The target is the ParE-like toxin domain-containing protein from Candidatus Uhrbacteria, and the binder is an antibody Fv, with residues numbered in order along each chain.

Target sequence: MKIIIASSFDRDYQKLPQELQRVADKQIELLSADLAHPSLRLKKLGGHAHTWEIRISKGYRILIEFEGSTMILYRVGPHNITRRPV
Starting design: VH: EVQLVESGGGLVQPGGSLRLSCEASEIIFYFKRMNWVRQAPGKGLEWVSIIWYETTIYYADSVKGRFTISRDNSKNTMYLQMNSLRAEDTAVYYCARQLGVYAFDFWGQGTLVTVSS VL: QSVLTQPPSVSAAPGQKVTISCSGSSSNIGSYSVSWYQQLPGTAPKLLIYDNNKRPSGIPDRFSGSKSGTSATLGITGLQTGDEADYYCGTKDSSINGIVFGGGTKLTVL

A model of the two together, with the target as the first chain:
Amino acid sequence: MKIIIASSFDRDYQKLPQELQRVADKQIELLSADLAHPSLRLKKLGGHAHTWEIRISKGYRILIEFEGSTMILYRVGPHNITRRPV
Amino acid sequence: EVQLVESGGGLVQPGGSLRLSCEASEIIFYFKRMNWVRQAPGKGLEWVSIIWYETTIYYADSVKGRFTISRDNSKNTMYLQMNSLRAEDTAVYYCARQLGVYAFDFWGQGTLVTVSS
Amino acid sequence: QSVLTQPPSVSAAPGQKVTISCSGSSSNIGSYSVSWYQQLPGTAPKLLIYDNNKRPSGIPDRFSGSKSGTSATLGITGLQTGDEADYYCGTKDSSINGIVFGGGTKLTVL
């Protein structure tokens, strides 16, 4: 499984507190190794054809788009990023 | 055990080019931030560049526009393409694996680049 | 000039204790974890301390680290002649996307 880090993700990531950056790194590593890992809580966002999320901590998420065998990580932050309009 | 081996150093004229390689014994590019750090003779450590996955790349201001970091996952190898080399680029170049966001837990032995006319 | 300031040299006798300081600012040590590296003559750097005060496996507990405000300190007790090396602090700086190092401290064991 190939992972692409979008520039929008990197901008969000740089704003995270250091401890959340460490947790995000761990969860991305798990995502690469095992999509089904329970701590990820991978789920599709309602109302979005190609958008998924994983949990990195209480109240924080990563947004993912799948393109074939490639995962594009395009946002990270508080849970409200899942309400972002297209 | 993680082992990092640099190669590609040598003597080059000012304005010349070299490509450094860092080969890892294990997968280094899927998950870990990998770095180049250099040390001029008798001087301290200077961070040069970082790659995370394939596209999250940053450079020190002193090398921007002249150096390009890249990776080949099929070979477990990171590269540093160095163009427009200057005398002040003379250094031992280390590759280093990042532990978290703030530390380097594994270092290669270094490869010497000498830029001299 | 290094962003992080270390004394150029320190010395102490075998069996003694030495400390090495690393001074920075709120944009680096004040905000981010500090790491320390030992570089023996003619060798690559080796991680001694990460996350301010944690030792990797294989590093003896006579090496210690601490951070207060915008300064960090490496402590070495029970000094041995084999500890004669250059020592570097490192951390992130918020003004750049990379790592900054101190200028290094040469430890001489007399």

The structures and effects described here all come from a structure prediction model that scores the interface, and no experiment has confirmed any of them.

## Trial 1: heavy-chain Y58N + heavy-chain Y102R

How does heavy-chain Y58N + heavy-chain Y102R look for binding? Poor; predicted binding deteriorates, and the starting design remains the incumbent. Y58 sits in CDR-H2 and Y102 in CDR-H3. The first substitution trades an aromatic ring for a small polar amide, the second trades one for a positive charge. The model does not settle on a trustworthy placement before or after, so no contact explains the drop, and the pair cannot be split into separate effects.

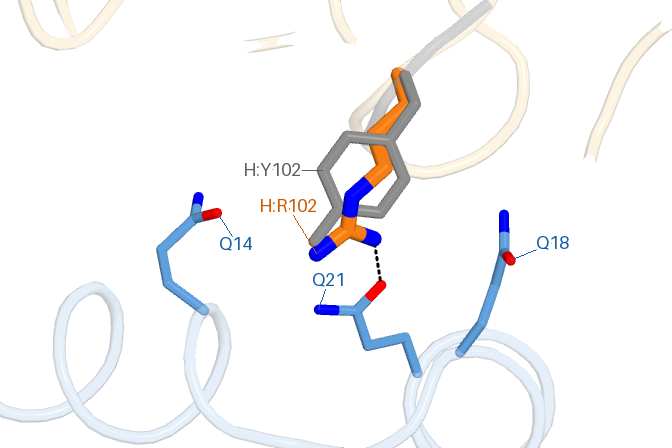
Heavy-chain Y102R, with the old binder laid onto the new pose, beside target Q14, Q18 and Q21; the old side chain is gray, the new one orange and the target blue. The close-ups each come from a single predicted structure, whose polar contacts are dashed; a bond that most other predictions lack is treated as absent in the text.

## Trial 2: heavy-chain Y53R + heavy-chain Y102R

Is heavy-chain Y53R + heavy-chain Y102R an upgrade over the incumbent for binding? No, it's a predicted downgrade, and the incumbent stays. Y53 is in CDR-H2, and here both tyrosines become long, positively charged arginines. As before, neither design has a dependable pose, so the contacts are silent on the cause. Y102R now appears in two losing pairs, which is suggestive, but it has not been tested alone.

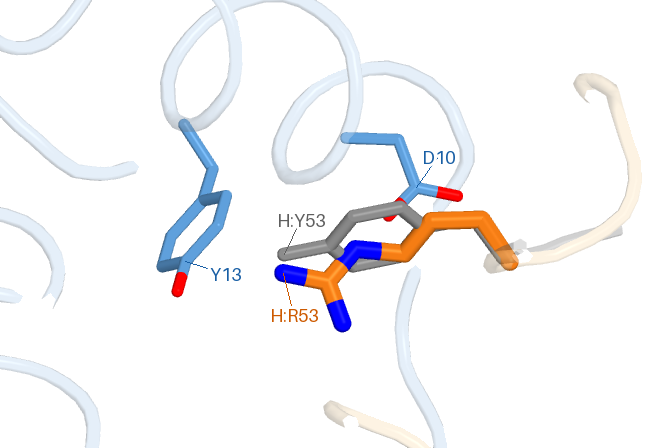
Heavy-chain Y53R, with the old binder laid onto the new pose, beside target D10 and Y13.

## Trial 3: heavy-chain K32R + light-chain K92L

Does heavy-chain K32R + light-chain K92L leave the binding affinity intact? No, predicted affinity drops, and the incumbent is unchanged. K32R, in CDR-H1, keeps the positive charge. K92L, in CDR-L3, removes one and puts a greasy side chain in its place. K92L is the bigger chemical change, but without a reliable pose on either side, nothing shows which substitution is responsible.

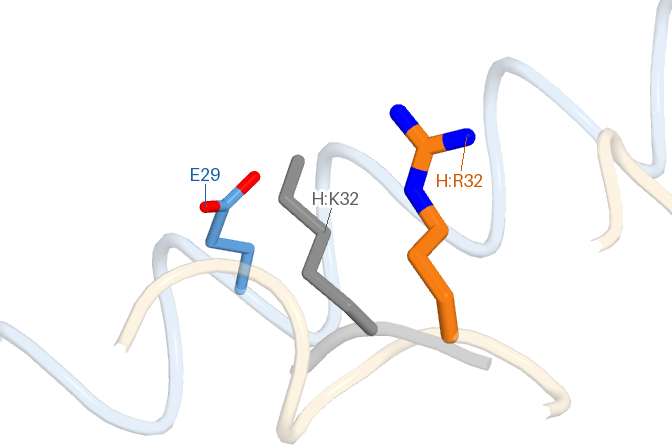
Heavy-chain K32R beside target E29.

## Trial 4: heavy-chain V101E + light-chain S33Q

Verdict on heavy-chain V101E + light-chain S33Q? Detrimental, by prediction, so the incumbent holds its place. V101E gives CDR-H3 a negative charge where it had a small hydrophobic side chain. S33Q gives CDR-L1 a longer polar one. The model remains unsure how either design docks, so the blame stays shared and unexplained.

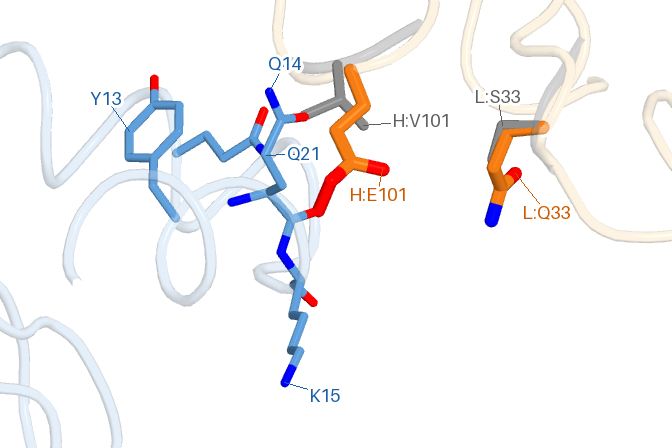
Heavy-chain V101E and light-chain S33Q, with the old binder laid onto the new pose, beside target Y13, Q14, K15 and Q21.

## Trial 5: heavy-chain R33W

Assuming the heavy-chain R33W design were built, would it beat the incumbent at binding the target? Probably not; it is expected to fall short, and the incumbent carries on. This substitution stands alone, so the effect belongs to it. In CDR-H1, a positively charged arginine gives way to a bulky, uncharged aromatic. There are no dependable contacts to compare, but losing the charge may be what hurts.

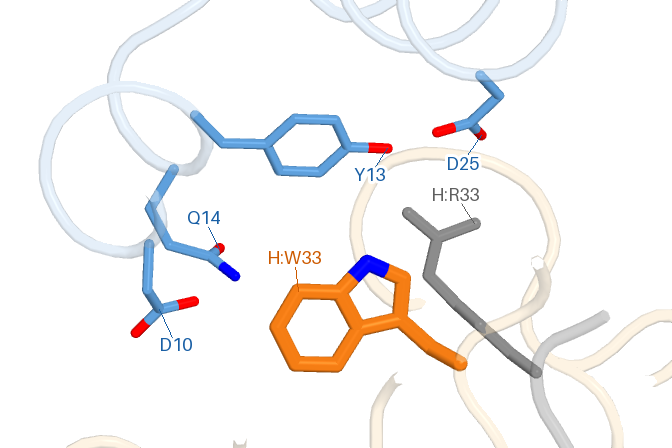
Heavy-chain R33W beside target D10, Y13, Q14 and D25.

## Trial 6: heavy-chain T55I + light-chain S33T

Is binding to the target enhanced by heavy-chain T55I + light-chain S33T? No, it is diminished in the prediction, and the incumbent stays put. T55I swaps a hydroxyl-bearing side chain in CDR-H2 for a purely hydrophobic one. S33T in CDR-L1 keeps the hydroxyl and adds a little bulk. Neither residue can be placed confidently against the target, so the reason is open.

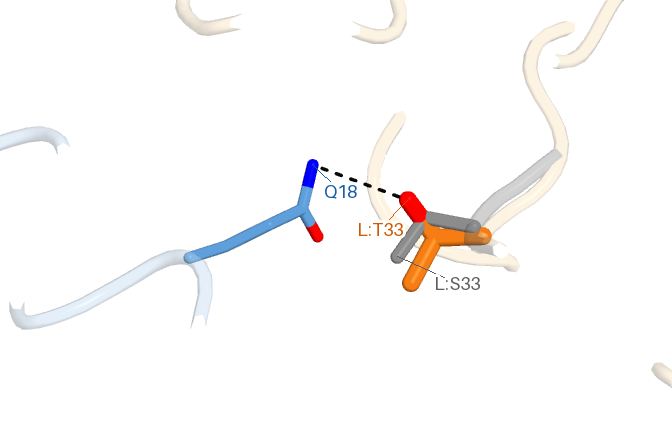
Light-chain S33T, with the old binder laid onto the new pose, beside target Q18.

## Trial 7: heavy-chain T56V

How does heavy-chain T56V look for binding? Promising: predicted binding improves, and T56V joins the incumbent. In CDR-H2, a polar threonine becomes a similarly sized but hydrophobic valine. The old side chain has no reliable placement; the new one rests against target I5 and D10. A greasy side chain plausibly suits I5, though with no trusted earlier pose, the gain cannot be traced contact by contact.

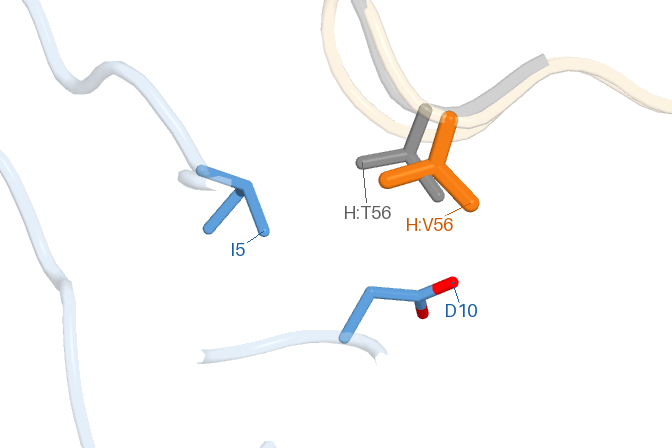
Heavy-chain T56V beside target I5 and D10.

## Trial 8: heavy-chain Y102T + light-chain S31K

Is heavy-chain Y102T + light-chain S31K an upgrade over the incumbent for binding? Yes, a large one by prediction, and both substitutions are carried forward. In CDR-H3, Y102 only grazes target Q21, and T102 only grazes target Q18. In CDR-L1, S31 has no lasting contact, while K31 makes a faint one with Q18. The clearer gains are at unchanged neighbors: heavy-chain V101 and light-chain Y32 now pack against Q18, and light-chain K92 hydrogen-bonds to Q21. The improvement may therefore come mostly through the surroundings, and the two substitutions share the credit.

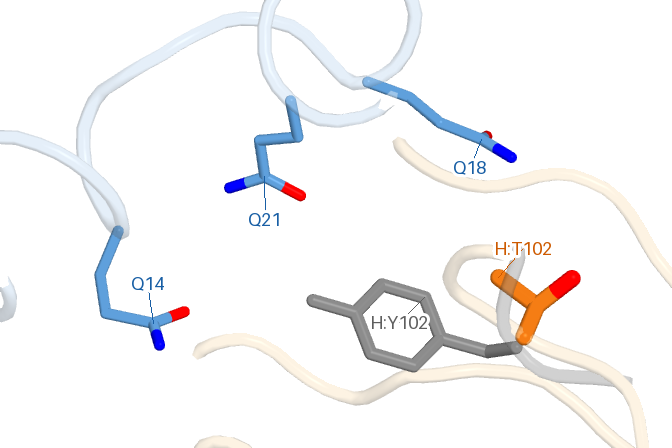
Heavy-chain Y102T beside target Q14, Q18 and Q21.

## Trial 9: heavy-chain Y53A

Does heavy-chain Y53A leave the binding affinity intact? No, predicted affinity drops, and the incumbent remains. Y53 in CDR-H2 lies against three target isoleucines, I3, I5 and I28. A53 has only a slight touch on I5. Heavy-chain F31 picks up packing on I3 and W52 on I5, but this does not make up the loss. The likely reason is size: alanine offers far less surface to this hydrophobic patch.

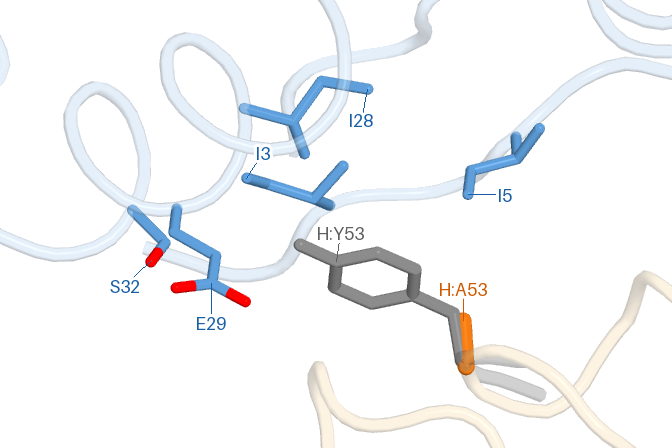
Heavy-chain Y53A beside target I3, I5, I28, E29 and S32.

## Trial 10: heavy-chain Y53D

Verdict on heavy-chain Y53D? Detrimental, and heavily so in the prediction; the incumbent is kept. The tyrosine's packing on target I3, I5 and I28 gives way to an aspartate that the model cannot place with confidence. A small, negatively charged side chain is probably a poor match for a cluster of isoleucines.

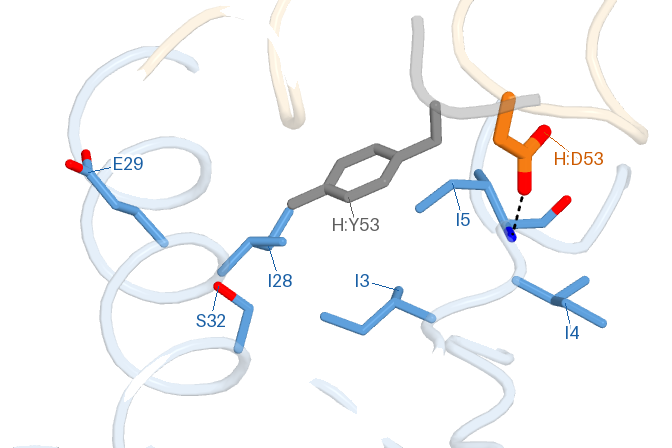
Heavy-chain Y53D beside target I3, I4, I5, I28, E29 and S32.

## Trial 11: heavy-chain Y53N + light-chain S33N

Assuming the heavy-chain Y53N + light-chain S33N design were built, would it beat the incumbent at binding the target? Probably not; it is predicted to fall far short, so the incumbent stands. N53 hydrogen-bonds to the backbone of target I3 and I5 and packs on I4 and I5, but Y53's contact with I28 is gone. Light-chain N33 keeps both the backbone and side-chain hydrogen bonds S33 makes to Q18, and adds packing there. The whole pose shifts, however: heavy-chain Y58 loses D10 and light-chain K92 loses its bond to Q21, while heavy-chain R33 gains packing on Y13. New hydrogen bonds apparently do not replace what the larger aromatic ring provides, though the pairing leaves some doubt.

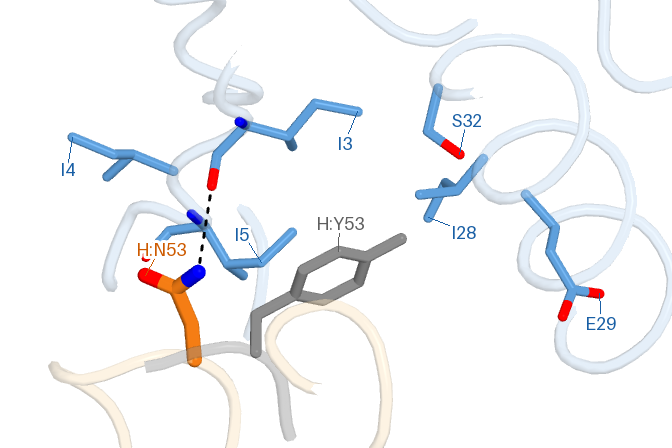
Heavy-chain Y53N beside target I3, I4, I5, I28, E29 and S32.

## Trial 12: heavy-chain V101I + heavy-chain A103E

Is binding to the target enhanced by heavy-chain V101I + heavy-chain A103E? Yes, enhanced in the prediction, and both substitutions enter the incumbent. Both sit in CDR-H3. V101 packs on target Q18 and Q21, and the slightly larger I101 does the same. Residue 103 has no steady target contact as alanine or as glutamate. The listed contacts do not explain the gain, and neither substitution can claim it alone.

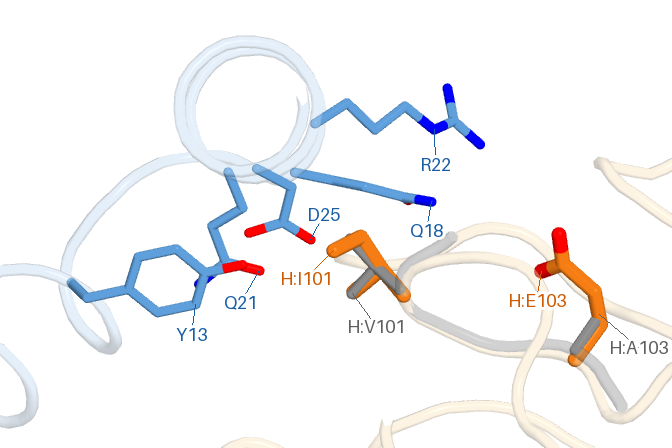
Heavy-chain V101I and A103E beside target Y13, Q18, Q21, R22 and D25.

## Trial 13: heavy-chain R33S + heavy-chain E54D

How does heavy-chain R33S + heavy-chain E54D look for binding? Poor; predicted binding deteriorates sharply, and the incumbent stays. R33 hydrogen-bonds to target Y13 and forms a salt bridge with D25, while E54 in CDR-H2 just brushes K2. After the change, neither residue has a reliable placement. Serine cannot supply the positive charge that pairs with D25, which is the likelier cause, since E54D keeps its charge. The pair is not separated, though.

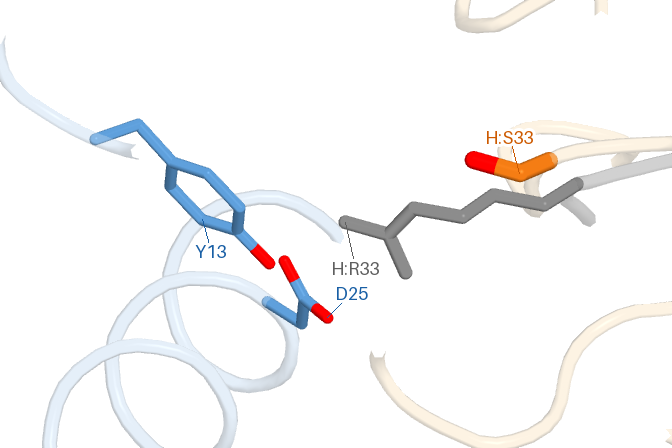
Heavy-chain R33S beside target Y13 and D25.

## Trial 14: heavy-chain F29S + heavy-chain L99K

Is heavy-chain F29S + heavy-chain L99K an upgrade over the incumbent for binding? No, it's a sideways move by prediction, and the incumbent is retained. F29 in CDR-H1 and L99 in CDR-H3 have no steady target contact, and nor do their polar replacements. That fits the flat result, although Y53 does lose its packing on target I28.

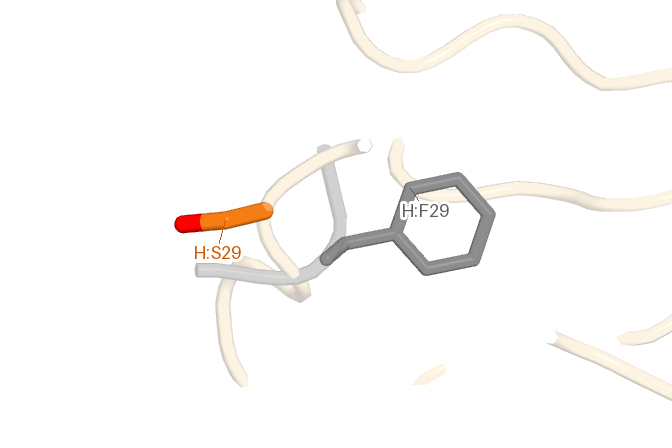
Heavy-chain F29S, with no target residue close enough to be drawn.

## Trial 15: heavy-chain Y53V + heavy-chain T55A

Does heavy-chain Y53V + heavy-chain T55A leave the binding affinity intact? No, predicted affinity drops a long way, and the incumbent is not replaced. V53 is hydrophobic but smaller than tyrosine, and packs only on target I5, no longer on I3 or I28. A55 loses the hydrogen bond that T55's side chain makes to the backbone of I5. F31 gains I3 and W52 gains I5, but W52 gives up D25. Lost surface and a lost hydrogen bond both plausibly contribute, in unknown shares.

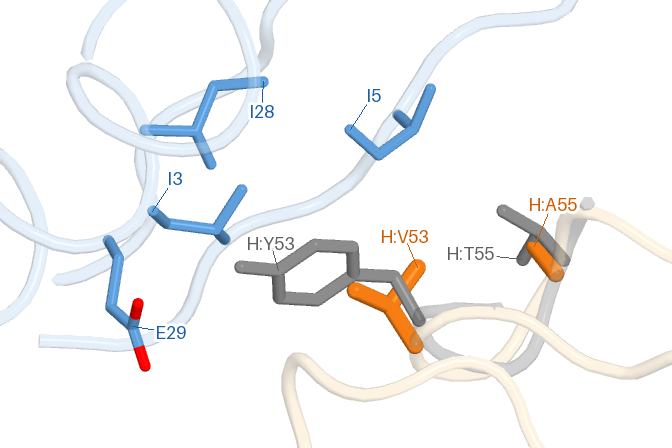
Heavy-chain Y53V and T55A beside target I3, I5, I28 and E29.

## The best design

The last incumbent is the overall best: the starting design plus heavy-chain T56V, V101I, Y102T and A103E, and light-chain S31K. Its predicted binding is far better than the start's, and the model is now confident of the interface.

Final design: VH: EVQLVESGGGLVQPGGSLRLSCEASEIIFYFKRMNWVRQAPGKGLEWVSIIWYETVIYYADSVKGRFTISRDNSKNTMYLQMNSLRAEDTAVYYCARQLGITEFDFWGQGTLVTVSS VL: QSVLTQPPSVSAAPGQKVTISCSGSSSNIGKYSVSWYQQLPGTAPKLLIYDNNKRPSGIPDRFSGSKSGTSATLGITGLQTGDEADYYCGTKDSSINGIVFGGGTKLTVL

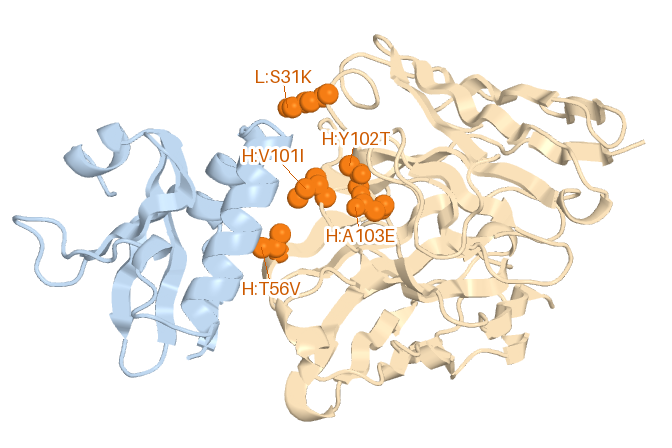
The whole final complex, with the target pale blue, the binder pale orange and the side chains that differ from the start shown as orange spheres.

## What this target wants from a binder

The predictions favor a large aromatic at heavy-chain 53, against target I3, I5 and I28. Arginine, alanine, aspartate, asparagine and valine all do worse there, though only alanine and aspartate are tested alone. Next to it, they favor a small hydrophobic side chain at heavy-chain 56, facing I5 and D10, and a threonine at 55, whose side chain reaches the backbone of I5.

Heavy-chain 33 is best left as a positively charged arginine, which pairs with D25 and bonds to Y13. Tryptophan alone does worse, as does serine in a pair. Heavy-chain Y58 bonds to D10, and its one replacement, asparagine, loses in a pair.

Around the target's glutamines, the predictions favor a hydrophobic residue at heavy-chain 101, on Q18 and Q21; glutamate there belongs to a losing pair. Light-chain S33 bonds to Q18 and R22, and glutamine, threonine and asparagine all appear in losing pairs. Light-chain Y32 packs on Q18, K92 bonds to Q14, and D51 offers R22 a negative charge.

At heavy-chain 102, threonine is in a winning pair and arginine in two losing ones, so a positive charge there looks unwise but is not proven so. What to avoid, above all, is shrinking or charging position 53, or removing the charge at heavy-chain 33.